# Tuning a nanobody against a GIY-YIG nuclease family protein

A tryptophan on a β-strand is the landmark of this site on a GIY-YIG nuclease family protein from Variovorax boronicumulans. Around it lie a second strand, a helix bearing glutamate and phenylalanine, and proline-rich loops. The binder is a nanobody. None of its versions has been made or assayed, so every structure and outcome here is computed.

Target sequence: MPRTQPDPQPAPIPAPYWLYLLECEGGVYYAGIALDVEQRFFQHVFGLGAKFTRARPPLRVLAARVYPDKGAALRAELKVKALPRIRKLAFFEADT

Starting nanobody: EVQLVESGGGLVQAGGSLRLSCVASGITSSLPAFAWYRQPPGNERDWVATIQGSNPLYADSVKGRFTVSRDNAKNTLYLQMNSLEPEDTATYYCWDVLNLIWGQGTLVTVSS

Folding the sequences together gives this model.
Amino acid sequence: MPRTQPDPQPAPIPAPYWLYLLECEGGVYYAGIALDVEQRFFQHVFGLGAKFTRARPPLRVLAARVYPDKGAALRAELKVKALPRIRKLAFFEADT
Amino acid sequence: EVQLVESGGGLVQAGGSLRLSCVASGITSSLPAFAWYRQPPGNERDWVATIQGSNPLYADSVKGRFTVSRDNAKNTLYLQMNSLEPEDTATYYCWDVLNLIWGQGTLVTVSS
């Protein structure tokens, strides 16, 4: 189906998405993405974030990595979630 | 205790250049998660640039004019700002995303 002219739609302003890794109670890790890591971290602290972090509250941000858009961050999140715990932190230190 | 101190702000005419510095103390190895933000008068903070490893990323409004870099030996993050425009007027902040720490900011004023 051919698309009509895209000009009437405002272009999304590109904004970086952060992929982040939390250390949570019990020494477990939680990975997520956000536009604003500080805001998202405190959402997790106040029990407004995710089921996992309500059960195991976050202690600190261990690592973060910036991506040019949400799609890139989502793809990276899937990769880091699939890694064993002992390899998750190293994901954030790799050059890609 | 982590502290970030920005410097290098000031008054500059449009078309001019400034280099901002952000010196970090108490940080071990968290520099890859550093970012520059700015807050124009009466507005919210906006993301400007980040450097991760050797890969910089910039907001569209500054791409081609600003360059972010760092000196790991000095624990310092830099923002080189060229071809400044009045719309670049803002308080510039350095942010350490891992420690959730902001610097106190350095004011940049670009006059016509």
């Amino acid at each position: 189906m051919p698309r009509t002219q895209p000009d009437p739609q405002p272009a999304p302003i590109p904004a970086p998405y952060w992929l982040y890794l939390l250390e949570c109670e019990g020494g477990v890790y939680y990975a997520g993405i956000a536009l604003d890591v500080e805001q998202r971290f405190f959402q997790h602290v106040f029990g407004l974030g995710a089921k996992f972090t309500r059960a195991r509250p976050p202690l600190r941000v261990l690592a973060a990595r910036v991506y040019p858009d949400k799609g890139a961050a989502l793809r990276a999140e899937l990769k880091v979630k699939a890694l064993p715990r002992i390899r998750k932190l190293a994901f954030f230190e790799a050059d890609t | 205790e982590v502290q970030l101190v920005e410097s290098g702000g000031g008054l500059v005419q449009a078309g001019g250049s400034l280099r901002l510095s952000c010196v970090a103390s108490g940080i071990t190895s968290s520099l890859p998660a550093f970012a520059w933000y700015r807050q124009p008068p009466g507005n919210e903070r906006d993301w400007v640039a980040t450097i991760q490893g050797s890969n910089p990323l910039y907001a569209d409004s500054v791409k081609g004019r600003f360059t972010v870099s760092r000196d790991n030996a000095k624990n310092t993050l830099y923002l080189q700002m060229n071809s400044l425009e009045p719309e670049d007027t803002a308080t510039y902040y350095c942010w350490d995303v891992l420690n959730l720490i902001w610097g106190q900011g350095t004011l940049v004023t670009v006059s016509s």

Numbering runs sequentially along each chain and follows no antibody scheme. In the starting model, binder A35, T50, W95 and V97 gather around the tryptophan, target W18. Binder Q52, L57 and L98 line the target's A63–P68 stretch, while binder L100 and W102 meet the helix around target E38. Each variant adds one mutation to the running best, initially this starting design.

## N55P

Is binding lost with N55P, in CDR2?

Prediction: No, it is about preserved. The asparagine only grazes target T96, and proline makes no lasting contact, so little is at stake. Elsewhere, binder L100 trades target F42 for V61, binder Q52 leaves target R65, and binder V97 leaves target A64. The starting design stays.

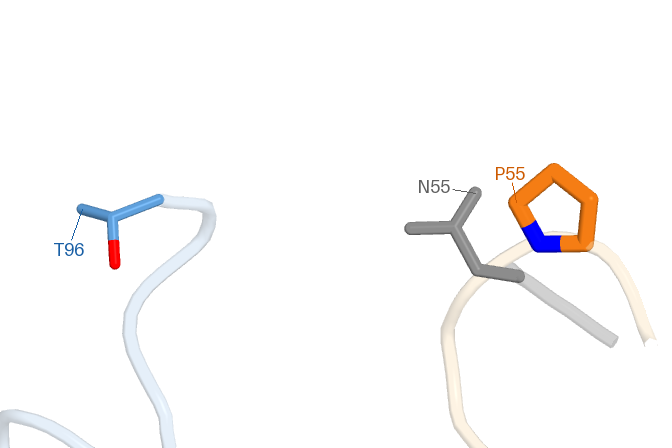
N55P near target T96, with the old side chain gray, the new one orange and target residues blue. Dashes in these pictures mark polar contacts in a single prediction; the discussion ignores those that don't recur across predictions.

## V97K

True or false: relative to the running best, V97K in CDR3 would favor binding.

Prediction: False; it would strongly disfavor binding. Valine nestles against target W18, V37 and A64, whereas the lysine variant has no reliable placement. A long, charged side chain probably fits poorly in this snug, nonpolar spot.

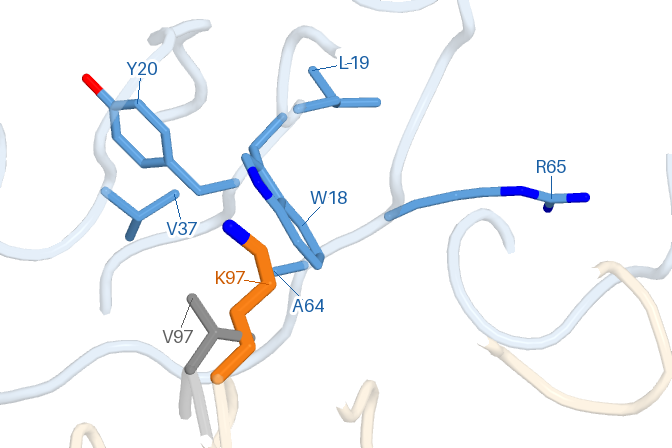
V97K laid onto the earlier design's pose, near target W18, V37 and A64.

## S54T

Is the S54T variant, altered in CDR2, a tighter or a looser binder than the running best?

Prediction: Neither; affinity roughly matches. Serine and threonine both just brush target D95. Threonine keeps the hydroxyl, and its extra methyl group seems to find nothing useful to touch. Serine is retained.

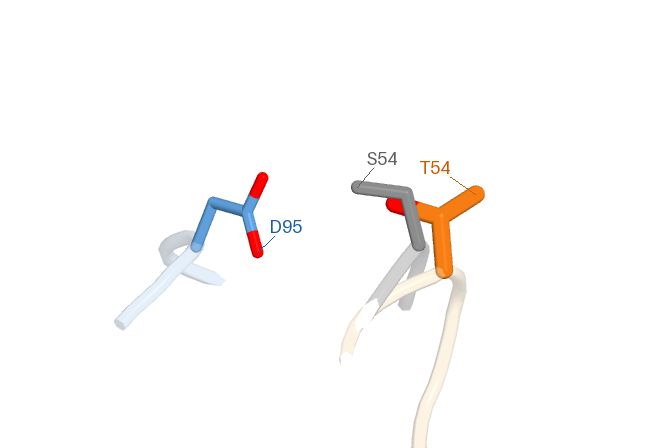
S54T beside target D95.

## N55S

Does the N55S variant gain or lose affinity compared with the running best?

Prediction: Neither; affinity is about conserved. Serine replaces a faint touch on target T96 with a hydrogen bond to target D95. A bond at the rim may bring little because water competes for both partners. The mutation is not kept.

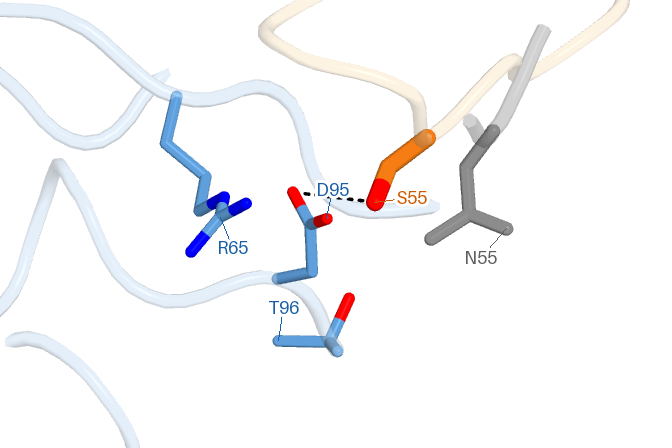
N55S with target R65, D95 and T96.

## Q52W

Does Q52W, in CDR2, hurt or help binding?

Prediction: It hurts. Glutamine hydrogen-bonds to the backbone of target A64 and rests against target R65. With tryptophan, the model cannot settle on a binding position. The rigid ring probably cannot reproduce glutamine's reach to the strand backbone.

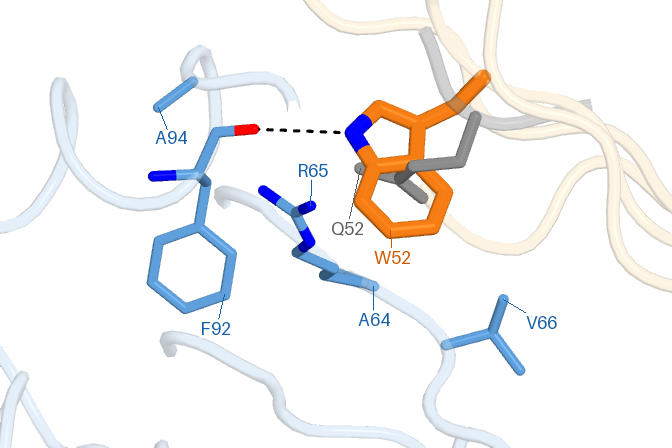
Q52W with target A64, R65 and V66.

## V97I

Is binding lost with V97I?

Prediction: Yes, binding declines. Isoleucine is nonpolar like valine and only one carbon larger, yet the fit against target W18, V37 and A64 gives way to an uncertain arrangement. This suggests that size matters here, besides polarity.

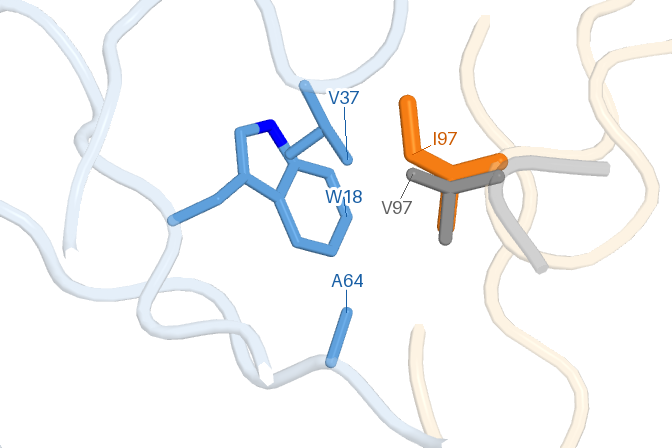
V97I among target W18, V37 and A64.

## G53E

True or false: relative to the running best, G53E in CDR2 would favor binding.

Prediction: False; it would disfavor binding. Glycine has no stable contact to lose, and the glutamate variant docks unreliably, so contacts do not explain this. The loop may need glycine's flexibility, or nearby target E93 and D95 may repel the added charge.

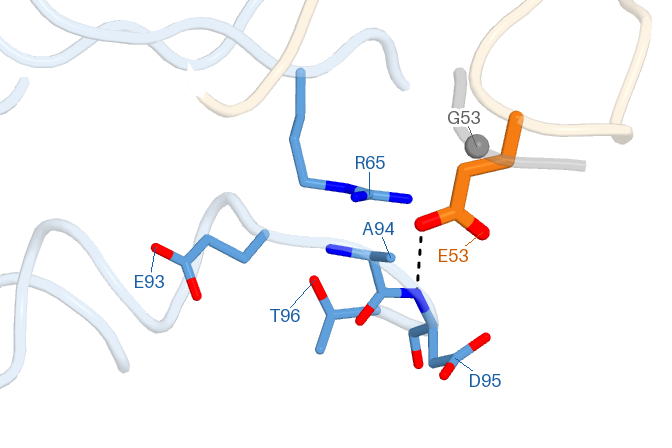
G53E near target R65, E93 and D95.

## V97Y

Is the V97Y variant a tighter or a looser binder than the running best?

Prediction: Much looser. No dependable complex emerges when tyrosine takes valine's place against target W18, V37 and A64. Lysine, isoleucine and tyrosine differ in chemistry but all exceed valine in size, which points to a shortage of room.

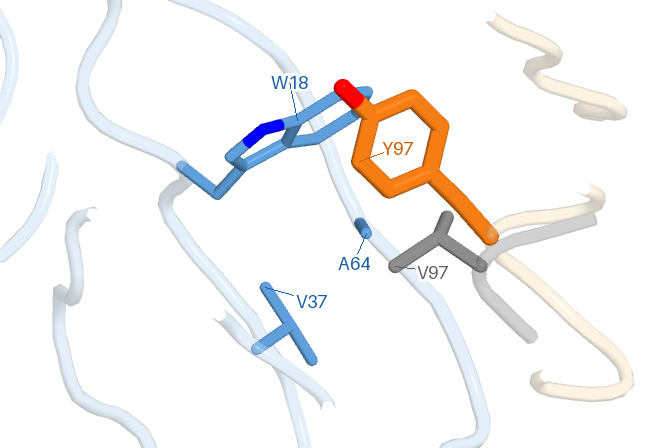
V97Y superimposed on the earlier design's pose, with target W18, V37 and A64.

## S54D

Does the S54D variant gain or lose affinity compared with the running best?

Prediction: Neither; affinity is about conserved. Serine's light touch on target D95 disappears with aspartate, and binder V97 loses contact with target A64. Position 54 appears exposed enough to accept several small polar residues. The starting design remains the running best.

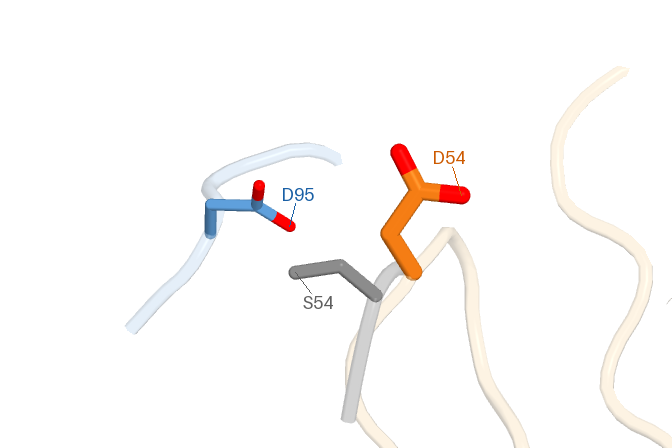
S54D near target D95.

## W95F

Does W95F, in CDR3, hurt or help binding?

Prediction: It helps, and the variant becomes the running best. Tryptophan contacts target W18 and V37, while phenylalanine lies against target E38. Binder A33 replaces A35 against target W18, binder V97 leaves target A64, and binder L100 leaves target F42. The smaller ring may let the surfaces settle more comfortably, though the contacts alone show no clear advantage.

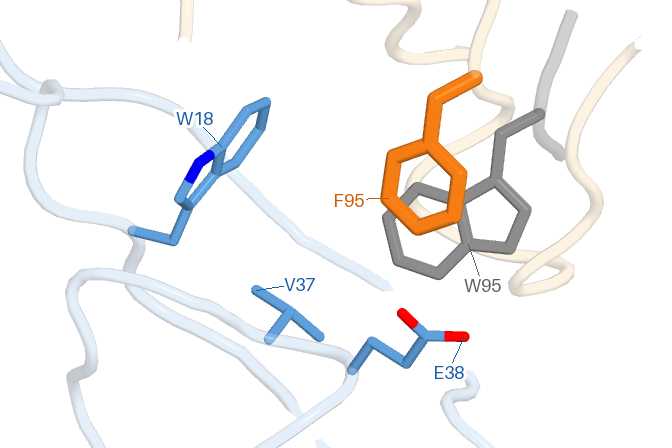
W95F with target W18, V37 and E38.

## T50Y

Is binding lost with T50Y, in CDR2?

Prediction: Yes, binding declines. Threonine fits against target W18 and V66, and the tyrosine variant cannot be placed with confidence. A large ring probably crowds a space that suits a short, branched residue.

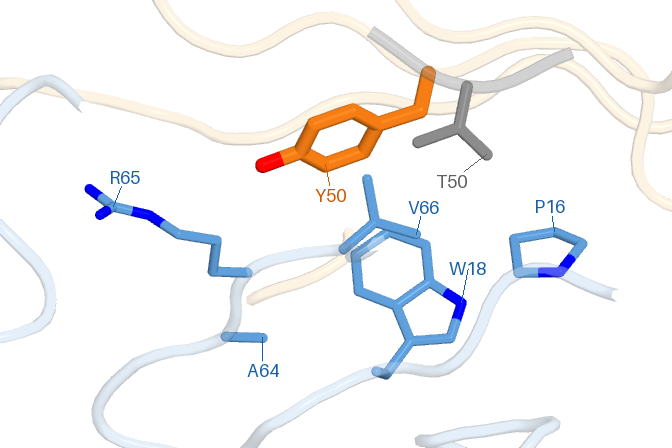
T50Y with target P16, W18 and V66.

## G53E on the W95F background

True or false: with W95F in place, G53E would favor binding.

Prediction: False; it would disfavor binding. Here glycine skims target D95, glutamate instead skims target E93, and binder W47 loses target A15. The new carboxylate ends up near another acid, so repulsion is plausible, as is strain from replacing glycine.

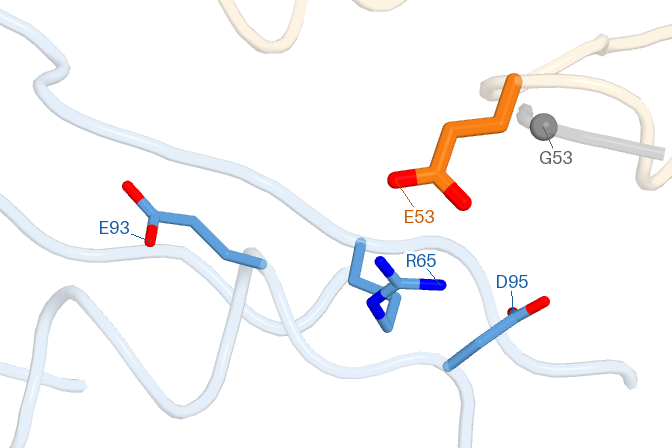
G53E near target R65, E93 and D95.

## L98F

Is the L98F variant, altered in CDR3, a tighter or a looser binder than the running best?

Prediction: Much looser. Leucine lies on target A63 and A64, but phenylalanine leaves the docking unresolved. Both are hydrophobic, so the likely difficulty is fitting a broad, rigid ring against this part of the strand.

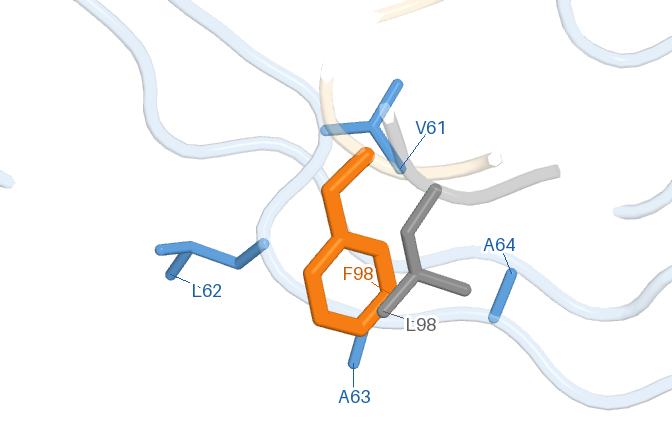
L98F beside the target strand from V61 to A64.

## L98I

Does the L98I variant gain or lose affinity compared with the running best?

Prediction: It gains affinity. Isoleucine keeps leucine's contacts with target A63 and A64 and also reaches target V61, although binder L57 loses target P68. Moving the branch without adding bulk seems to match the strand better. The running best is now W95F+L98I.

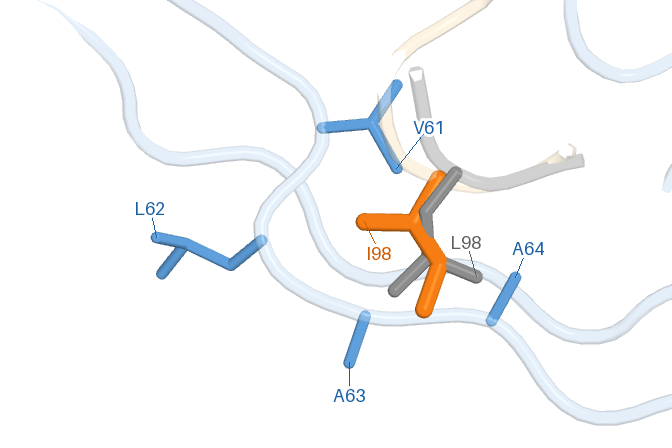
L98I along target V61, L62, A63 and A64.

## L57Y

Does L57Y, in CDR2, hurt or help binding?

Prediction: Neither, so leucine stays. Leucine touches target P16 and V66, while tyrosine keeps only V66 and the nanobody shifts. Binder L31 picks up target L89 and binder I98 picks up target L62, but binder A33 leaves target W18. These gains and losses may cancel.

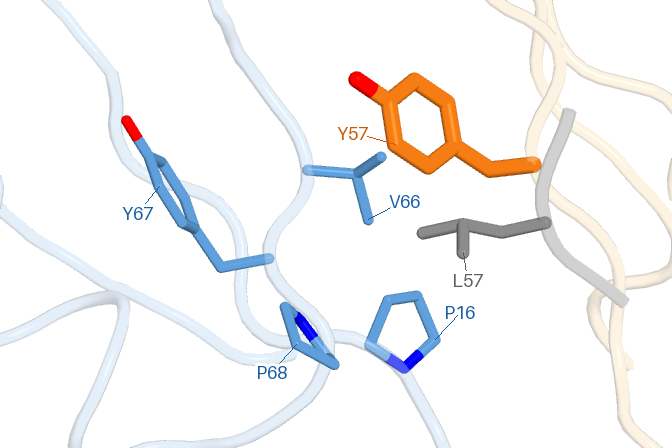
L57Y with target P16, V66, Y67 and P68.

## L57K

Is binding lost with L57K?

Prediction: Yes, binding declines sharply. Lysine gives up target P16 but still touches target V66 and hydrogen-bonds to its backbone. The nanobody shifts, with binder L31, W47 and I98 gaining target L89, V66 and L62, respectively.

Meanwhile, binder A33 loses target W18, binder I98 loses target A64, and binder Q52 loses a hydrogen bond to the target V66 backbone. Tyrosine shifts the pose without such a penalty, so the cost may come from placing a charge on a nonpolar patch and displacing Q52.

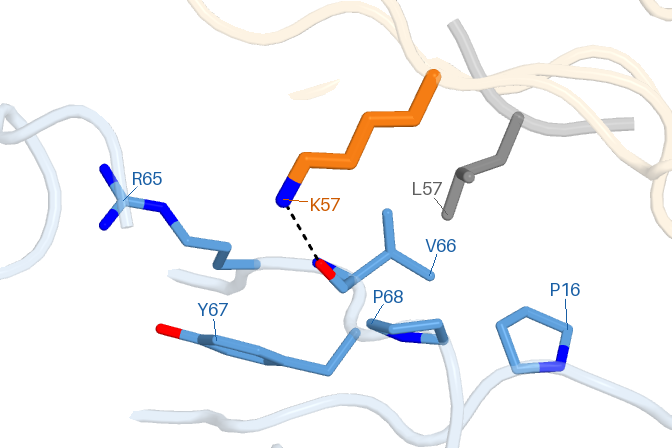
L57K with target P16, R65, V66 and P68.

## L100A

True or false: relative to the running best, L100A in CDR3 would favor binding.

Prediction: False; it would strongly disfavor binding. Leucine leans on target E38 and F41, and the alanine variant finds no convincing binding position. A methyl group is presumably too short to reach the helix, removing a hydrophobic support.

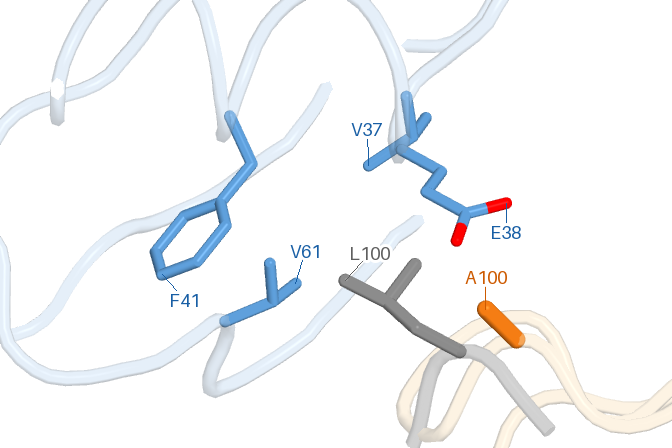
L100A with target V37, E38, F41 and V61.

## P56I

Is the P56I variant, altered in CDR2, a tighter or a looser binder than the running best?

Prediction: Much tighter. Neither proline nor isoleucine makes a lasting contact with the target. However, binder S54 gains a hydrogen bond to target D95, while binder L57 loses target V66. Removing proline's backbone constraint may let the loop sit better, though these contacts hardly explain so large an effect. The running best becomes W95F+L98I+P56I.

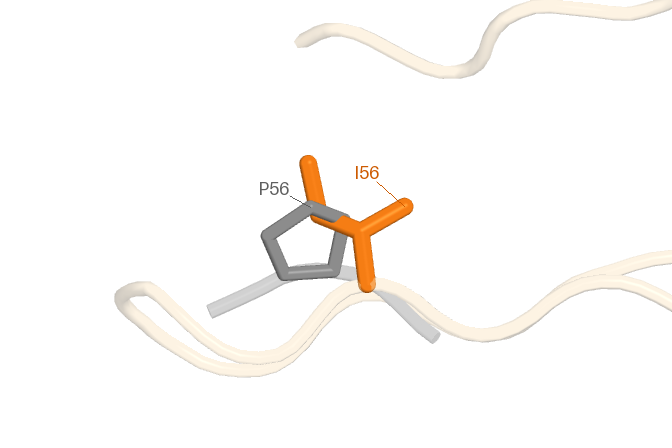
P56I, with no target residue close enough to be drawn.

## L57Y on the W95F+L98I+P56I background

With P56I in place, does the L57Y variant gain or lose affinity?

Prediction: It gains affinity, and the mutation is kept. Leucine now touches only target P16, whereas tyrosine spans target P16, V66 and P68. Binder T50 loses target V66. Aromatic rings stack well against prolines, and since this mutation is neutral before P56I, the neighboring change probably positions the ring to do so.

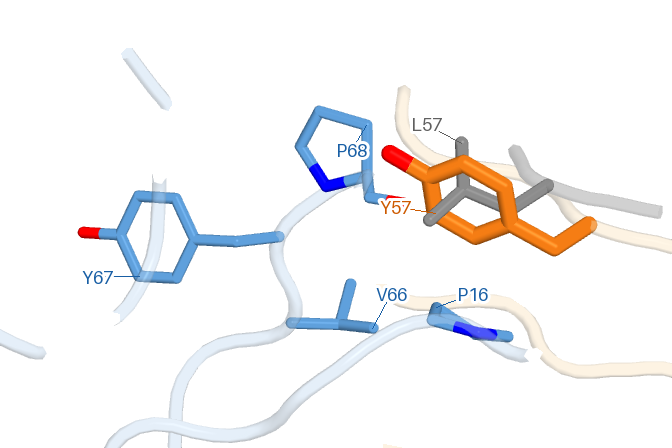
L57Y among target P16, V66, Y67 and P68.

## The resulting design

The overall best is P56I+L57Y+W95F+L98I. It is predicted to bind far better than the starting nanobody, with a confidently modelled interface.

Final sequence: EVQLVESGGGLVQAGGSLRLSCVASGITSSLPAFAWYRQPPGNERDWVATIQGSNIYYADSVKGRFTVSRDNAKNTLYLQMNSLEPEDTATYYCFDVINLIWGQGTLVTVSS

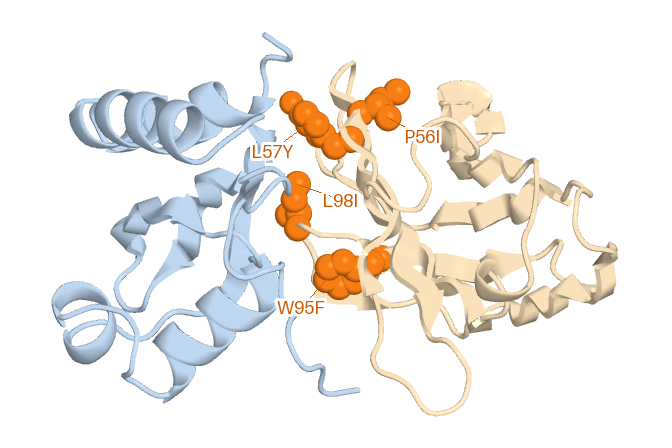
The whole final complex, with the target pale blue, the binder pale orange and the side chains that differ from the start as orange spheres.

## What this target wants from a binder

Around target W18, the predictions favor compact side chains: binder A33, T50 and V97. Every enlargement tried at 50 or 97 is unfavorable. Against the target helix, they favor phenylalanine over tryptophan at binder 95 and a full-length leucine at 100, with binder W102 hydrogen-bonding to target E38.

Along the strand at target A63–V66, they favor isoleucine at binder 98 and glutamine at 52, which bonds to the backbone of target A64 and V66. The aromatic replacements tried at both positions fare poorly. The place for a ring is binder 57, over target P16, V66 and P68, provided isoleucine replaces proline at 56. Binder W47 covers neighboring target A15 and P16.

At the rim, binder 54 and 55 tolerate the substitutions tried in the starting design, though S54 hydrogen-bonds to target D95 in the final one. The predictions argue against lysine at binder 57 or 97, glutamate in place of G53, and trimming L100 to alanine.